# Side-chain swaps in a nanobody against an ArnR1-like protein

The target was an ArnR1-like winged helix-turn-helix domain-containing protein from Bacillales, and the binder was a 118-residue nanobody. All structures and binding outcomes here came from computation, and none was measured.

Target sequence: MRFIYSILREINEKSLPTAKDYGYKQREFENLIFTLEKEGYVERVLRIDTFFSLKPARLTQKGHELLESLRYFDESYPGKKGLINWLKVEKEESSYAEDIEDY

Starting nanobody: QVQLVESGGGLVQPGGSLRLSCVDSRSLSYVLSMNWYRQAPGKERELVAALAHNGATTYADSVKGRFTISRDNAKNTVYLQMRDLKPEDTAVYYCNLERVFPSLGNPWGQGTQVTVSS

This is the structural model for those sequences.
């Protein structure tokens, strides 16, 4: 969820986030953005043949609503320079130590 | 195709406990809500418990204080711990995950039967 929050926030702020900001391969980054557009969160992503740009991109109403539901990340958000490490925190905390083996 | 697999159901006496598991072969990443439903014969499927991506939980009034929803992201597993089971809890229990990307499907599993009878 941290990636979704970050990418929606950065698109909304017109900061032109890049695959390198997230430590992703370019194709992987573009596929995630295209999926966000297909699902109706983002619009006006420029993609012509091999050319890709977020310059004309913006959030839809649905995208704004998703971003607002993710605002609990506001306090911890590091900005673009810290994203690689910030995304790793979610991976390291992905296992809840919830033991329900008390039968 | 990828499917949700529910397990942990069975026959149990009133007052007993069961833990249901829901395993998705896909990661629990990008999940908005993890839901447990149940359906008794001749009745509509009803929501039993939900765990939102922000950690918020919702329970049906009939199960509050007895059922607990949780997750283990490392195992791609959602749990429903059921305690103090009653005959009215008898149903097929279903897991469903709401995802950010519903085009990849929000599948239903086949369910797991829970029967509470003396």
């Amino acid at each position: 969820m941290r990636f979704i929050y970050s990418i929606l926030r950065e698109i909304n702020e017109k900061s032109l986030p890049t695959a390198k900001d997230y430590g992703y391969k370019q194709r992987e980054f573009e596929n995630l953005i295209f999926t966000l557009e297909k699902e109706g969160y983002v619009e006006r992503v420029l993609r012509i043949d091999t050319f890709f740009s977020l310059k004309p991109a913006r959030l839809t109403q649905k995208g704004h609503e998703l971003l607002e539901s993710l605002r609990y990340f506001d306090e911890s958000y590091p900005g673009k320079k810290g994203l690689i490490n910030w995304l790793k925190v979610e991976k390291e905390e992905s296992s809840y130590a919830e033991d329900i083996e008390d039968y | 195709q990828v499917q949700l697999v529910e397990s942990g159901g069975g026959l149990v006496q009133p007052g007993g406990s069961l833990r249901l598991s829901c395993v998705d072969s896909r990661s629990l990443s990008y999940v908005l809500s993890m839901n447990w439903y149940r359906q008794a014969p001749g009745k509509e499927r009803e929501l039993v418990a939900a765990l939102a991506h922000n950690g918020a939980t919702t329970y049906a009034d009939s199960v509050k204080g007895r059922f607990t929803i949780s997750r283990d992201n490392a195992k791609n597993t959602v749990y429903l711990q059921m305690r103090d089971l009653k005959p009215e809890d008898t149903a097929v229990y279903y897991c469903n995950l709401e995802r950010v990307f519903p085009s990849l499907g929000n599948p239903w599993g086949q369910g797991t039967q829970v029967t509470v009878s003396s």

In the starting design, the binder's Tyr30 in CDR1 rested against target Ile4. In CDR2, His53 lay among target Met1, Ser69, Leu70 and Tyr72 and hydrogen-bonded to Tyr72, which Asn54 also touched. In CDR3, Val100 met target Met1 and Tyr41, Phe101 sat among Ile4, Thr35, Leu36 and Glu39, and Pro102 and Ser103 engaged Glu39. Framework residues reached the target's C-terminal tail.

Numbering is sequential along each chain, rather than by an antibody scheme. Every swap was in the binder, and each variant was built on and compared with the best design so far, called the template.

1. The S33K variant's affinity was estimated to be higher than the starting design's. Neither serine nor lysine at this CDR1 position made steady contact with the target. The binder shifted, however, and its framework gained contacts: Arg71 formed a backbone hydrogen bond with target Ser95, while Asn73 bonded to the backbone of Glu90 and leaned against Lys91. The benefit was probably indirect, and this variant became the template.

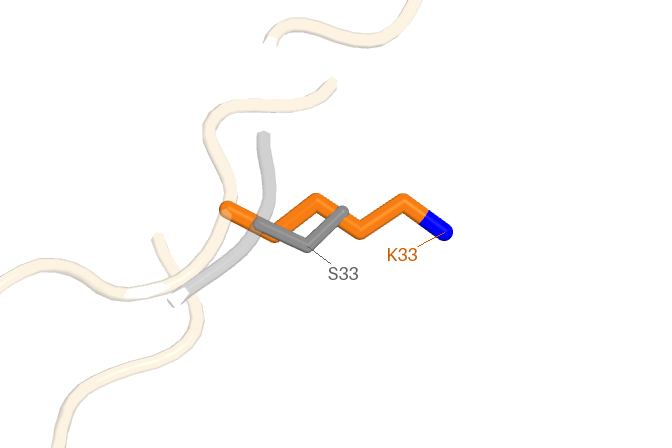
S33K, with no target residue near enough to draw; close-ups show the old side chain in gray, the new one in orange and target residues in blue. The close-ups each come from a single predicted structure, whose polar contacts are dashed; the text counts only contacts that most of the models share.

2. The S29K/L51T/V100I/F101Y swaps were predicted to reduce affinity sharply. The template's Ser29 had a backbone bond to target Met1, Leu51 grazed Ser95, and Val100 and Phe101 made the nonpolar contacts of CDR3. The variant could not be placed reliably, so there were no new contacts to compare and no way to single out one swap.

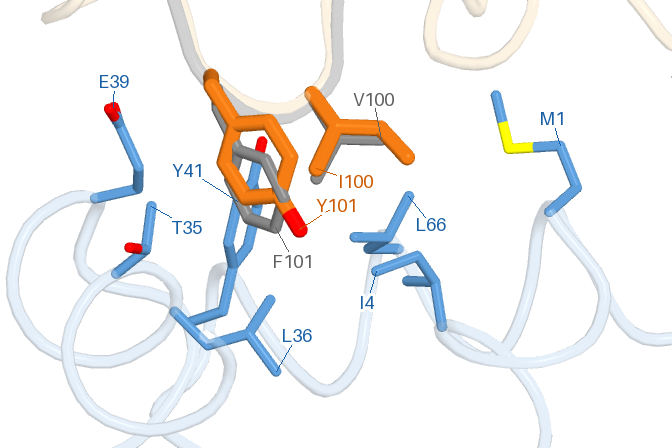
F101Y and V100I, with target Met1, Ile4, Thr35, Leu36, Glu39, Tyr41 and Leu66.

3. The S29R variant lost affinity in the model. Arginine kept serine's backbone hydrogen bond to target Met1, but its long, charged side chain found no steady partner. The contacts did not explain the loss.

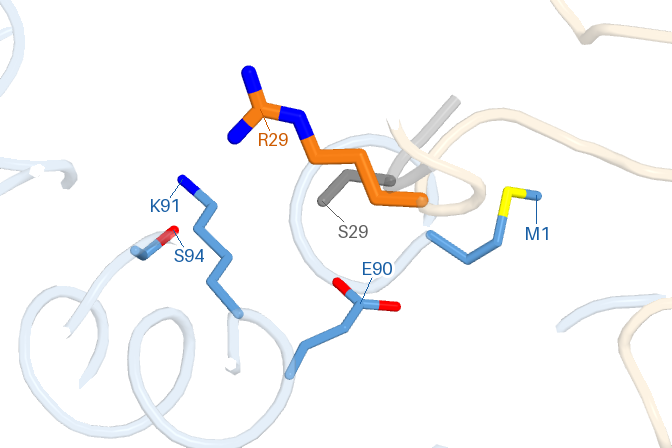
S29R, with target Met1, Glu90, Lys91 and Ser94.

4. Following Y30F, the binder was expected to hold the target about as tightly as the template. Tyrosine had touched target Ile4, whereas phenylalanine also reached Phe3 and Leu32. Dropping the hydroxyl suited these nonpolar neighbors chemically but brought no clear gain, and the template stayed as it was.

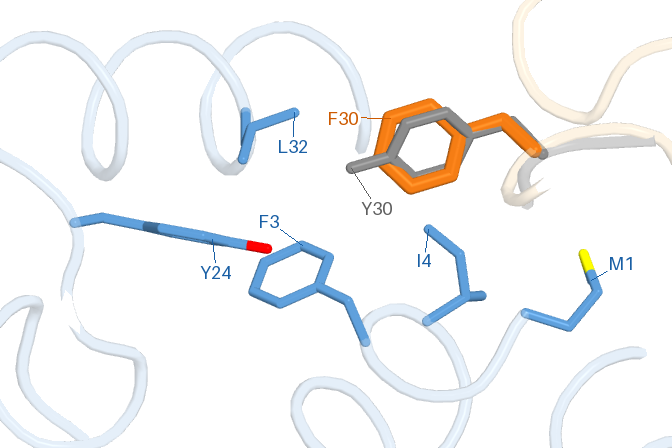
Y30F, with target Met1, Phe3, Ile4, Tyr24 and Leu32.

5. The L32W/P102K variant's estimated affinity exceeded the template's. In CDR1, Leu32 had only brushed target Met1 and Leu66, and the larger tryptophan settled against both. In CDR3, proline's contact with target Glu39 gave way to a hydrogen bond from the backbone of Lys102, whose amide hydrogen proline lacks. Either change could have helped, and both entered the template.

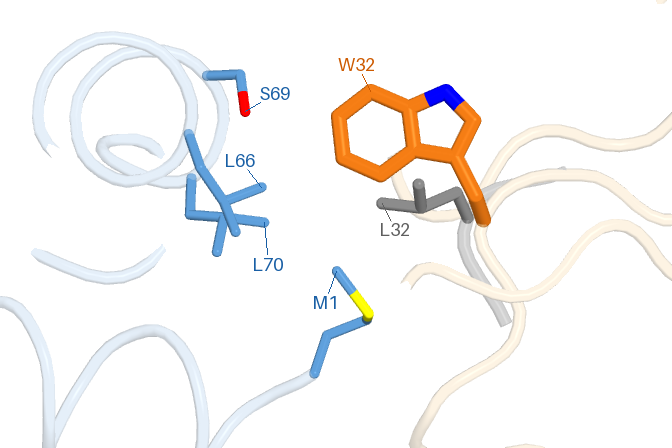
L32W, with target Met1, Leu66, Ser69 and Leu70.

6. The K102N swap greatly reduced computed affinity. Asparagine kept the backbone bond to target Glu39, but the binder's Val100 lost touch with Ile4, and Phe101 with Tyr41. That bond alone was evidently not enough. Lysine may have helped seat the loop, or its positive charge may have suited the nearby glutamate.

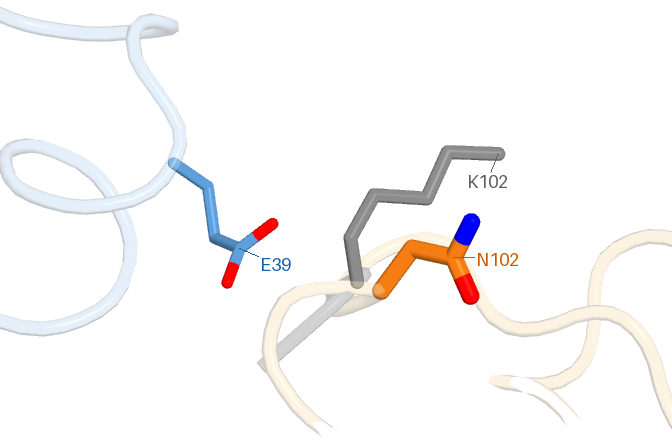
K102N, with target Glu39.

7. The S29R/H53V variant was predicted to lose much of its affinity. Arg29 kept the Met1 bond and added a hydrogen bond to target Tyr24 and a salt bridge to Glu98. Val53 still touched target Met1 and Tyr72 but lacked histidine's hydrogen bonds to Tyr72. The binder also moved, pulling Trp32 off target Met1 and Leu66 and breaking Arg71's salt bridge with Glu93. The new polar contacts apparently could not offset these losses.

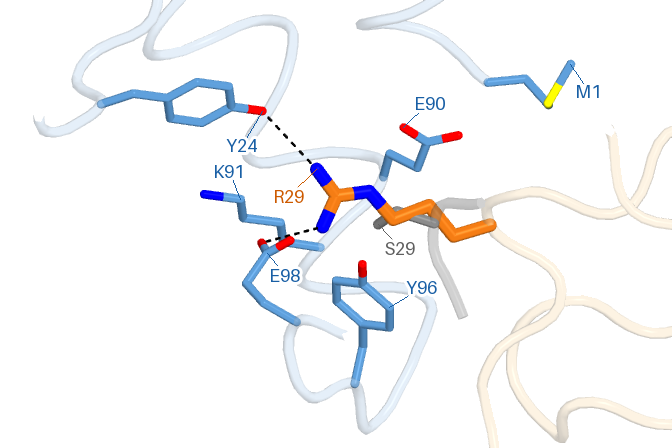
S29R, with target Met1, Tyr24, Glu90, Lys91, Tyr96 and Glu98.

8. With Y30F, now on the template carrying Trp32 and Lys102, the binder was expected to bind about as tightly as before. Phenylalanine again extended tyrosine's contact with target Ile4 to Phe3 and Leu32. The two rings seemed largely interchangeable, and the swap was not kept.

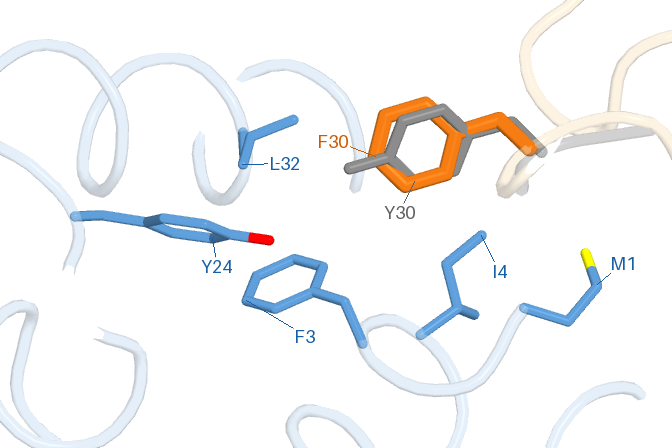
Y30F, with target Met1, Phe3, Ile4, Tyr24 and Leu32.

9. The Y30T variant's affinity was estimated to be lower than the template's. Threonine gave up tyrosine's contact with target Ile4 and only skimmed Met1. A short, polar side chain probably could not reach the nonpolar surface that an aromatic ring covered.

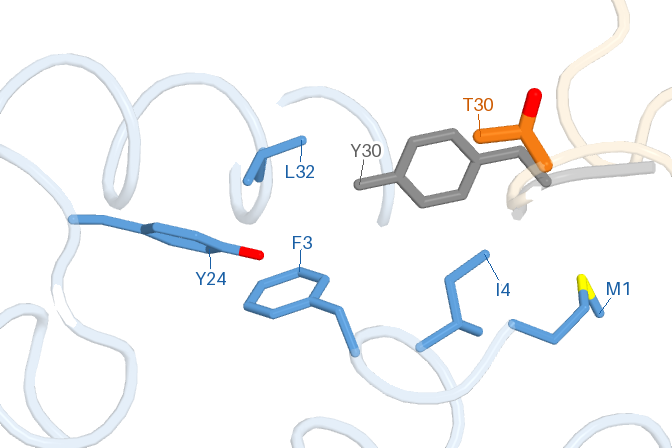
Y30T, with target Met1, Phe3, Ile4, Tyr24 and Leu32.

10. The F101Y swap cut predicted affinity severely. Phe101 had nestled among target Ile4, Thr35, Leu36, Glu39 and Tyr41, and with tyrosine no trustworthy binding arrangement emerged. The only addition was a hydroxyl, which suggested a snug site with no room or bonding partner for it. This swap alone could have accounted for variant 2's result.

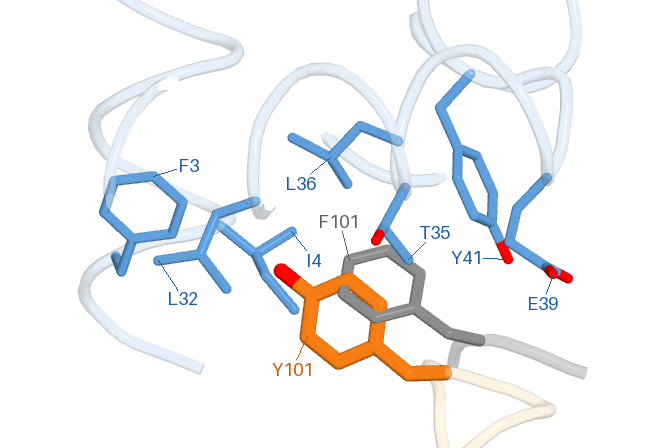
F101Y, with target Phe3, Ile4, Leu32, Thr35, Leu36, Glu39 and Tyr41.

11. The S29R/Y30F/A52K/V100L variant gained affinity in the model. Arg29 kept the Met1 backbone bond, hydrogen-bonded to target Tyr24 and formed a salt bridge with Glu28. Phe30 again covered Phe3, Ile4 and Leu32, while Lys52 in CDR2, like alanine, made no steady contact. Val100 had touched target Ile4 and Leu66 and bonded through its backbone to Tyr41. The longer leucine gave up that bond but lay against all three and Met1. This comparison could not divide the credit, and all four swaps joined the template.

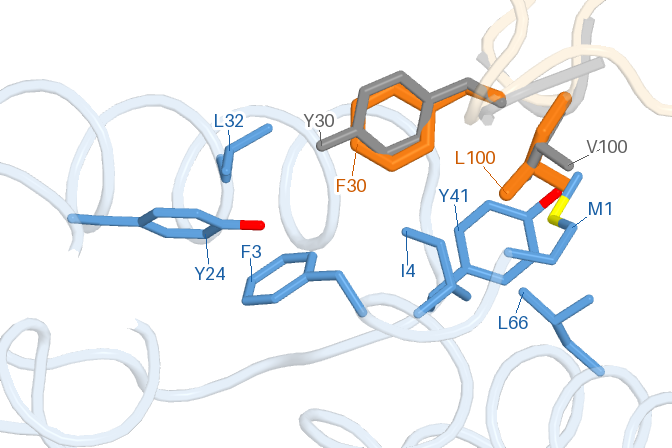
V100L and Y30F, with target Met1, Phe3, Ile4, Tyr24, Leu32, Tyr41 and Leu66.

12. Following R29E/F30I/N54D/F101L, the binder was expected to bind far less tightly. Glu29 bonded to the backbone of target Met1 and Arg2 but lost arginine's links to Tyr24 and Glu28. Ile30 only grazed Met1 and Ile4, Asp54 drew back from Tyr72, and Leu101 kept phenylalanine's contacts except Ile4. The binder shifted as well. Thinner coverage of Ile4 and a reversed charge near Glu28 were both plausible causes.

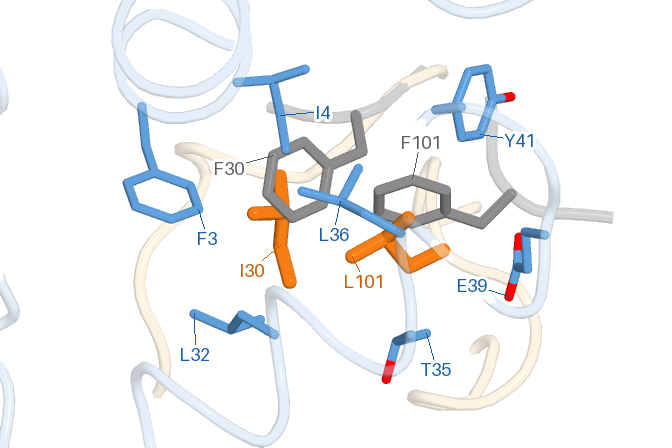
F101L and F30I, with target Phe3, Ile4, Leu32, Thr35, Leu36, Glu39 and Tyr41.

13. The F30I/L51D/N54W/F101R variant's estimated affinity fell far below the template's. It removed both phenylalanines around target Ile4, added a charge where Leu51 had brushed Ser95, and enlarged the residue beside Tyr72. Its placement was too uncertain to read contacts from. Arginine in the largely nonpolar site of Phe101 was one suspect among several.

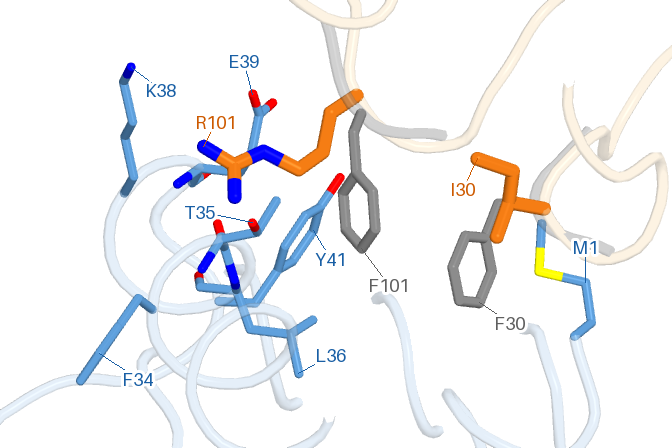
F101R and F30I laid onto the template's pose, with target Met1, Phe34, Thr35, Leu36, Lys38, Glu39 and Tyr41.

14. The L100V swap reduced modelled affinity. Valine restored the backbone bond to target Tyr41 and still touched that residue, but it lost Met1, Ile4 and Leu66. The binder's Phe30 also slipped off Phe3. This single reversal showed that leucine contributed in this template, probably through its longer nonpolar reach.

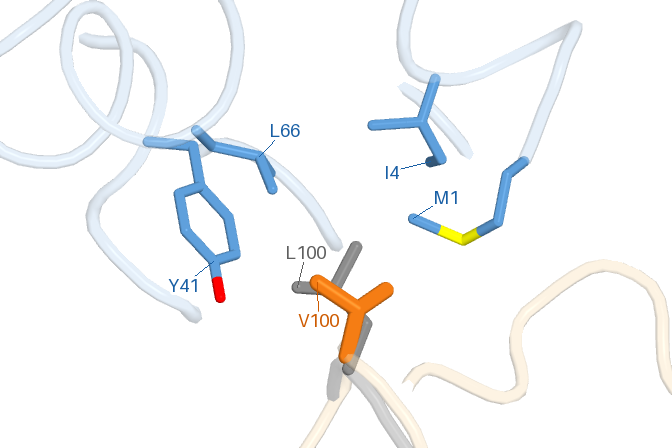
L100V, with target Met1, Ile4, Tyr41 and Leu66.

15. The F30G variant suffered a large predicted loss of affinity. Without a side chain, position 30 left target Phe3, Ile4 and Leu32 and made only glancing contact with Met1. The binder shifted, and Arg29 traded its bond to target Tyr24 for contacts with Glu90 and Lys91. The ring appeared to help anchor CDR1, and glycine's flexibility may have added to the cost.

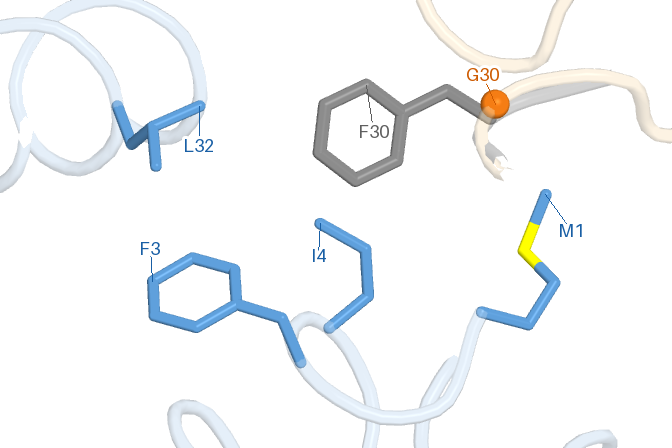
F30G, with target Met1, Phe3, Ile4 and Leu32.

16. After R29A/W32L, binding was expected to be much weaker. Ala29 retained the Met1 backbone bond but could not reach target Tyr24 or Glu28. Leu32 lost tryptophan's contact with Leu66 and scarcely met Met1, and the binder moved. Shrinking both side chains probably loosened CDR1, though their shares could not be separated.

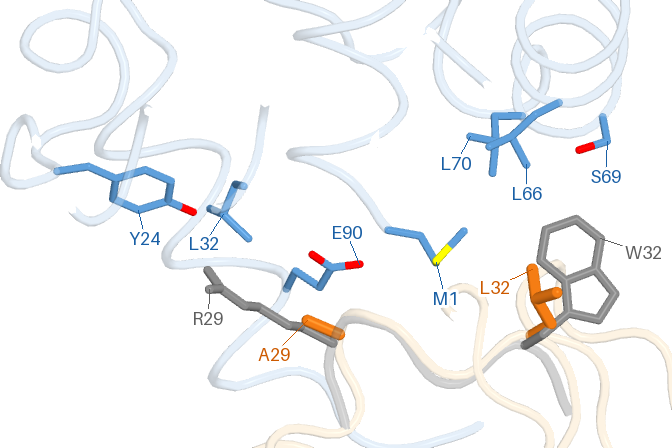
R29A and W32L, with target Met1, Tyr24, Leu32, Leu66, Ser69, Leu70 and Glu90.

17. The V31P/H53R variant's affinity was estimated to be far lower than the template's. In the template, Val31 lightly touched target Met1, while His53 lay against Met1 and hydrogen-bonded to Tyr72. The variant yielded no dependable pose. Proline may have distorted CDR1, or arginine may have fitted poorly in histidine's place.

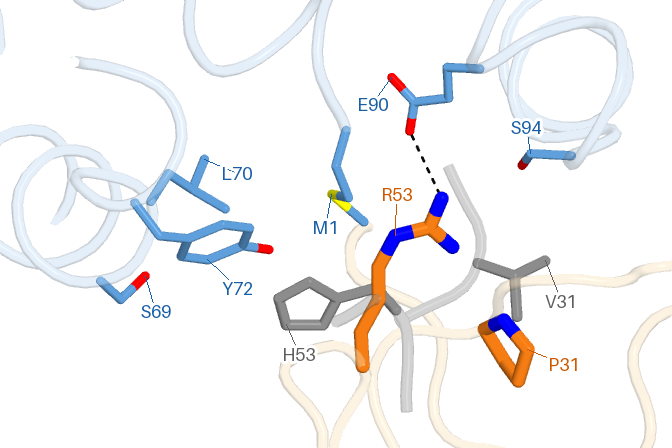
H53R and V31P, with target Met1, Ser69, Leu70, Tyr72, Glu90 and Ser94.

The best design overall was variant 11, which carried S29R/Y30F/L32W/S33K/A52K/V100L/P102K. It was predicted to bind far better than the starting design, and its interface was modelled with confidence.

Final nanobody: QVQLVESGGGLVQPGGSLRLSCVDSRSLRFVWKMNWYRQAPGKERELVAALKHNGATTYADSVKGRFTISRDNAKNTVYLQMRDLKPEDTAVYYCNLERLFKSLGNPWGQGTQVTVSS

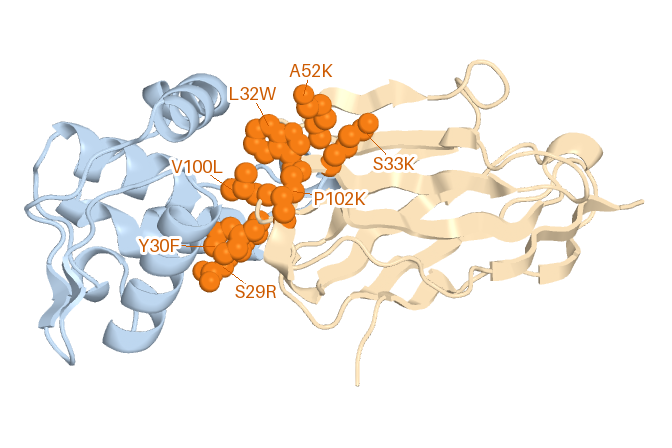
The final complex, with the target in pale blue, the binder in pale orange and side chains that differ from the start as orange spheres.

The predictions favored a binder that covered the target's nonpolar surface around Met1, Ile4 and Leu66 with large side chains. That meant an aromatic ring at binder position 30, leucine over valine at 100, and phenylalanine at 101, against target Ile4, Thr35, Leu36 and Tyr41. Tryptophan at 32 fitted the pattern, although it was never tested alone.

Around this core, the favored design used Lys102 and Ser103 to bond with target Glu39, His53 and Asn54 to engage Tyr72, and framework residues 71 to 74 to hold the stretch from Glu90 to Ser95. Lys33 helped without steady contact. Arg29 reached target Tyr24 and Glu28 in the final design, but it was unfavorable alone on an earlier template, so its value remained uncertain.

The predictions argued most directly against small residues at 30, tyrosine at 101 and asparagine at 102. Replacing His53 also looked risky, though it was only tried alongside other swaps. Extra hydrogen bonds did not appear to make up for lost nonpolar contact.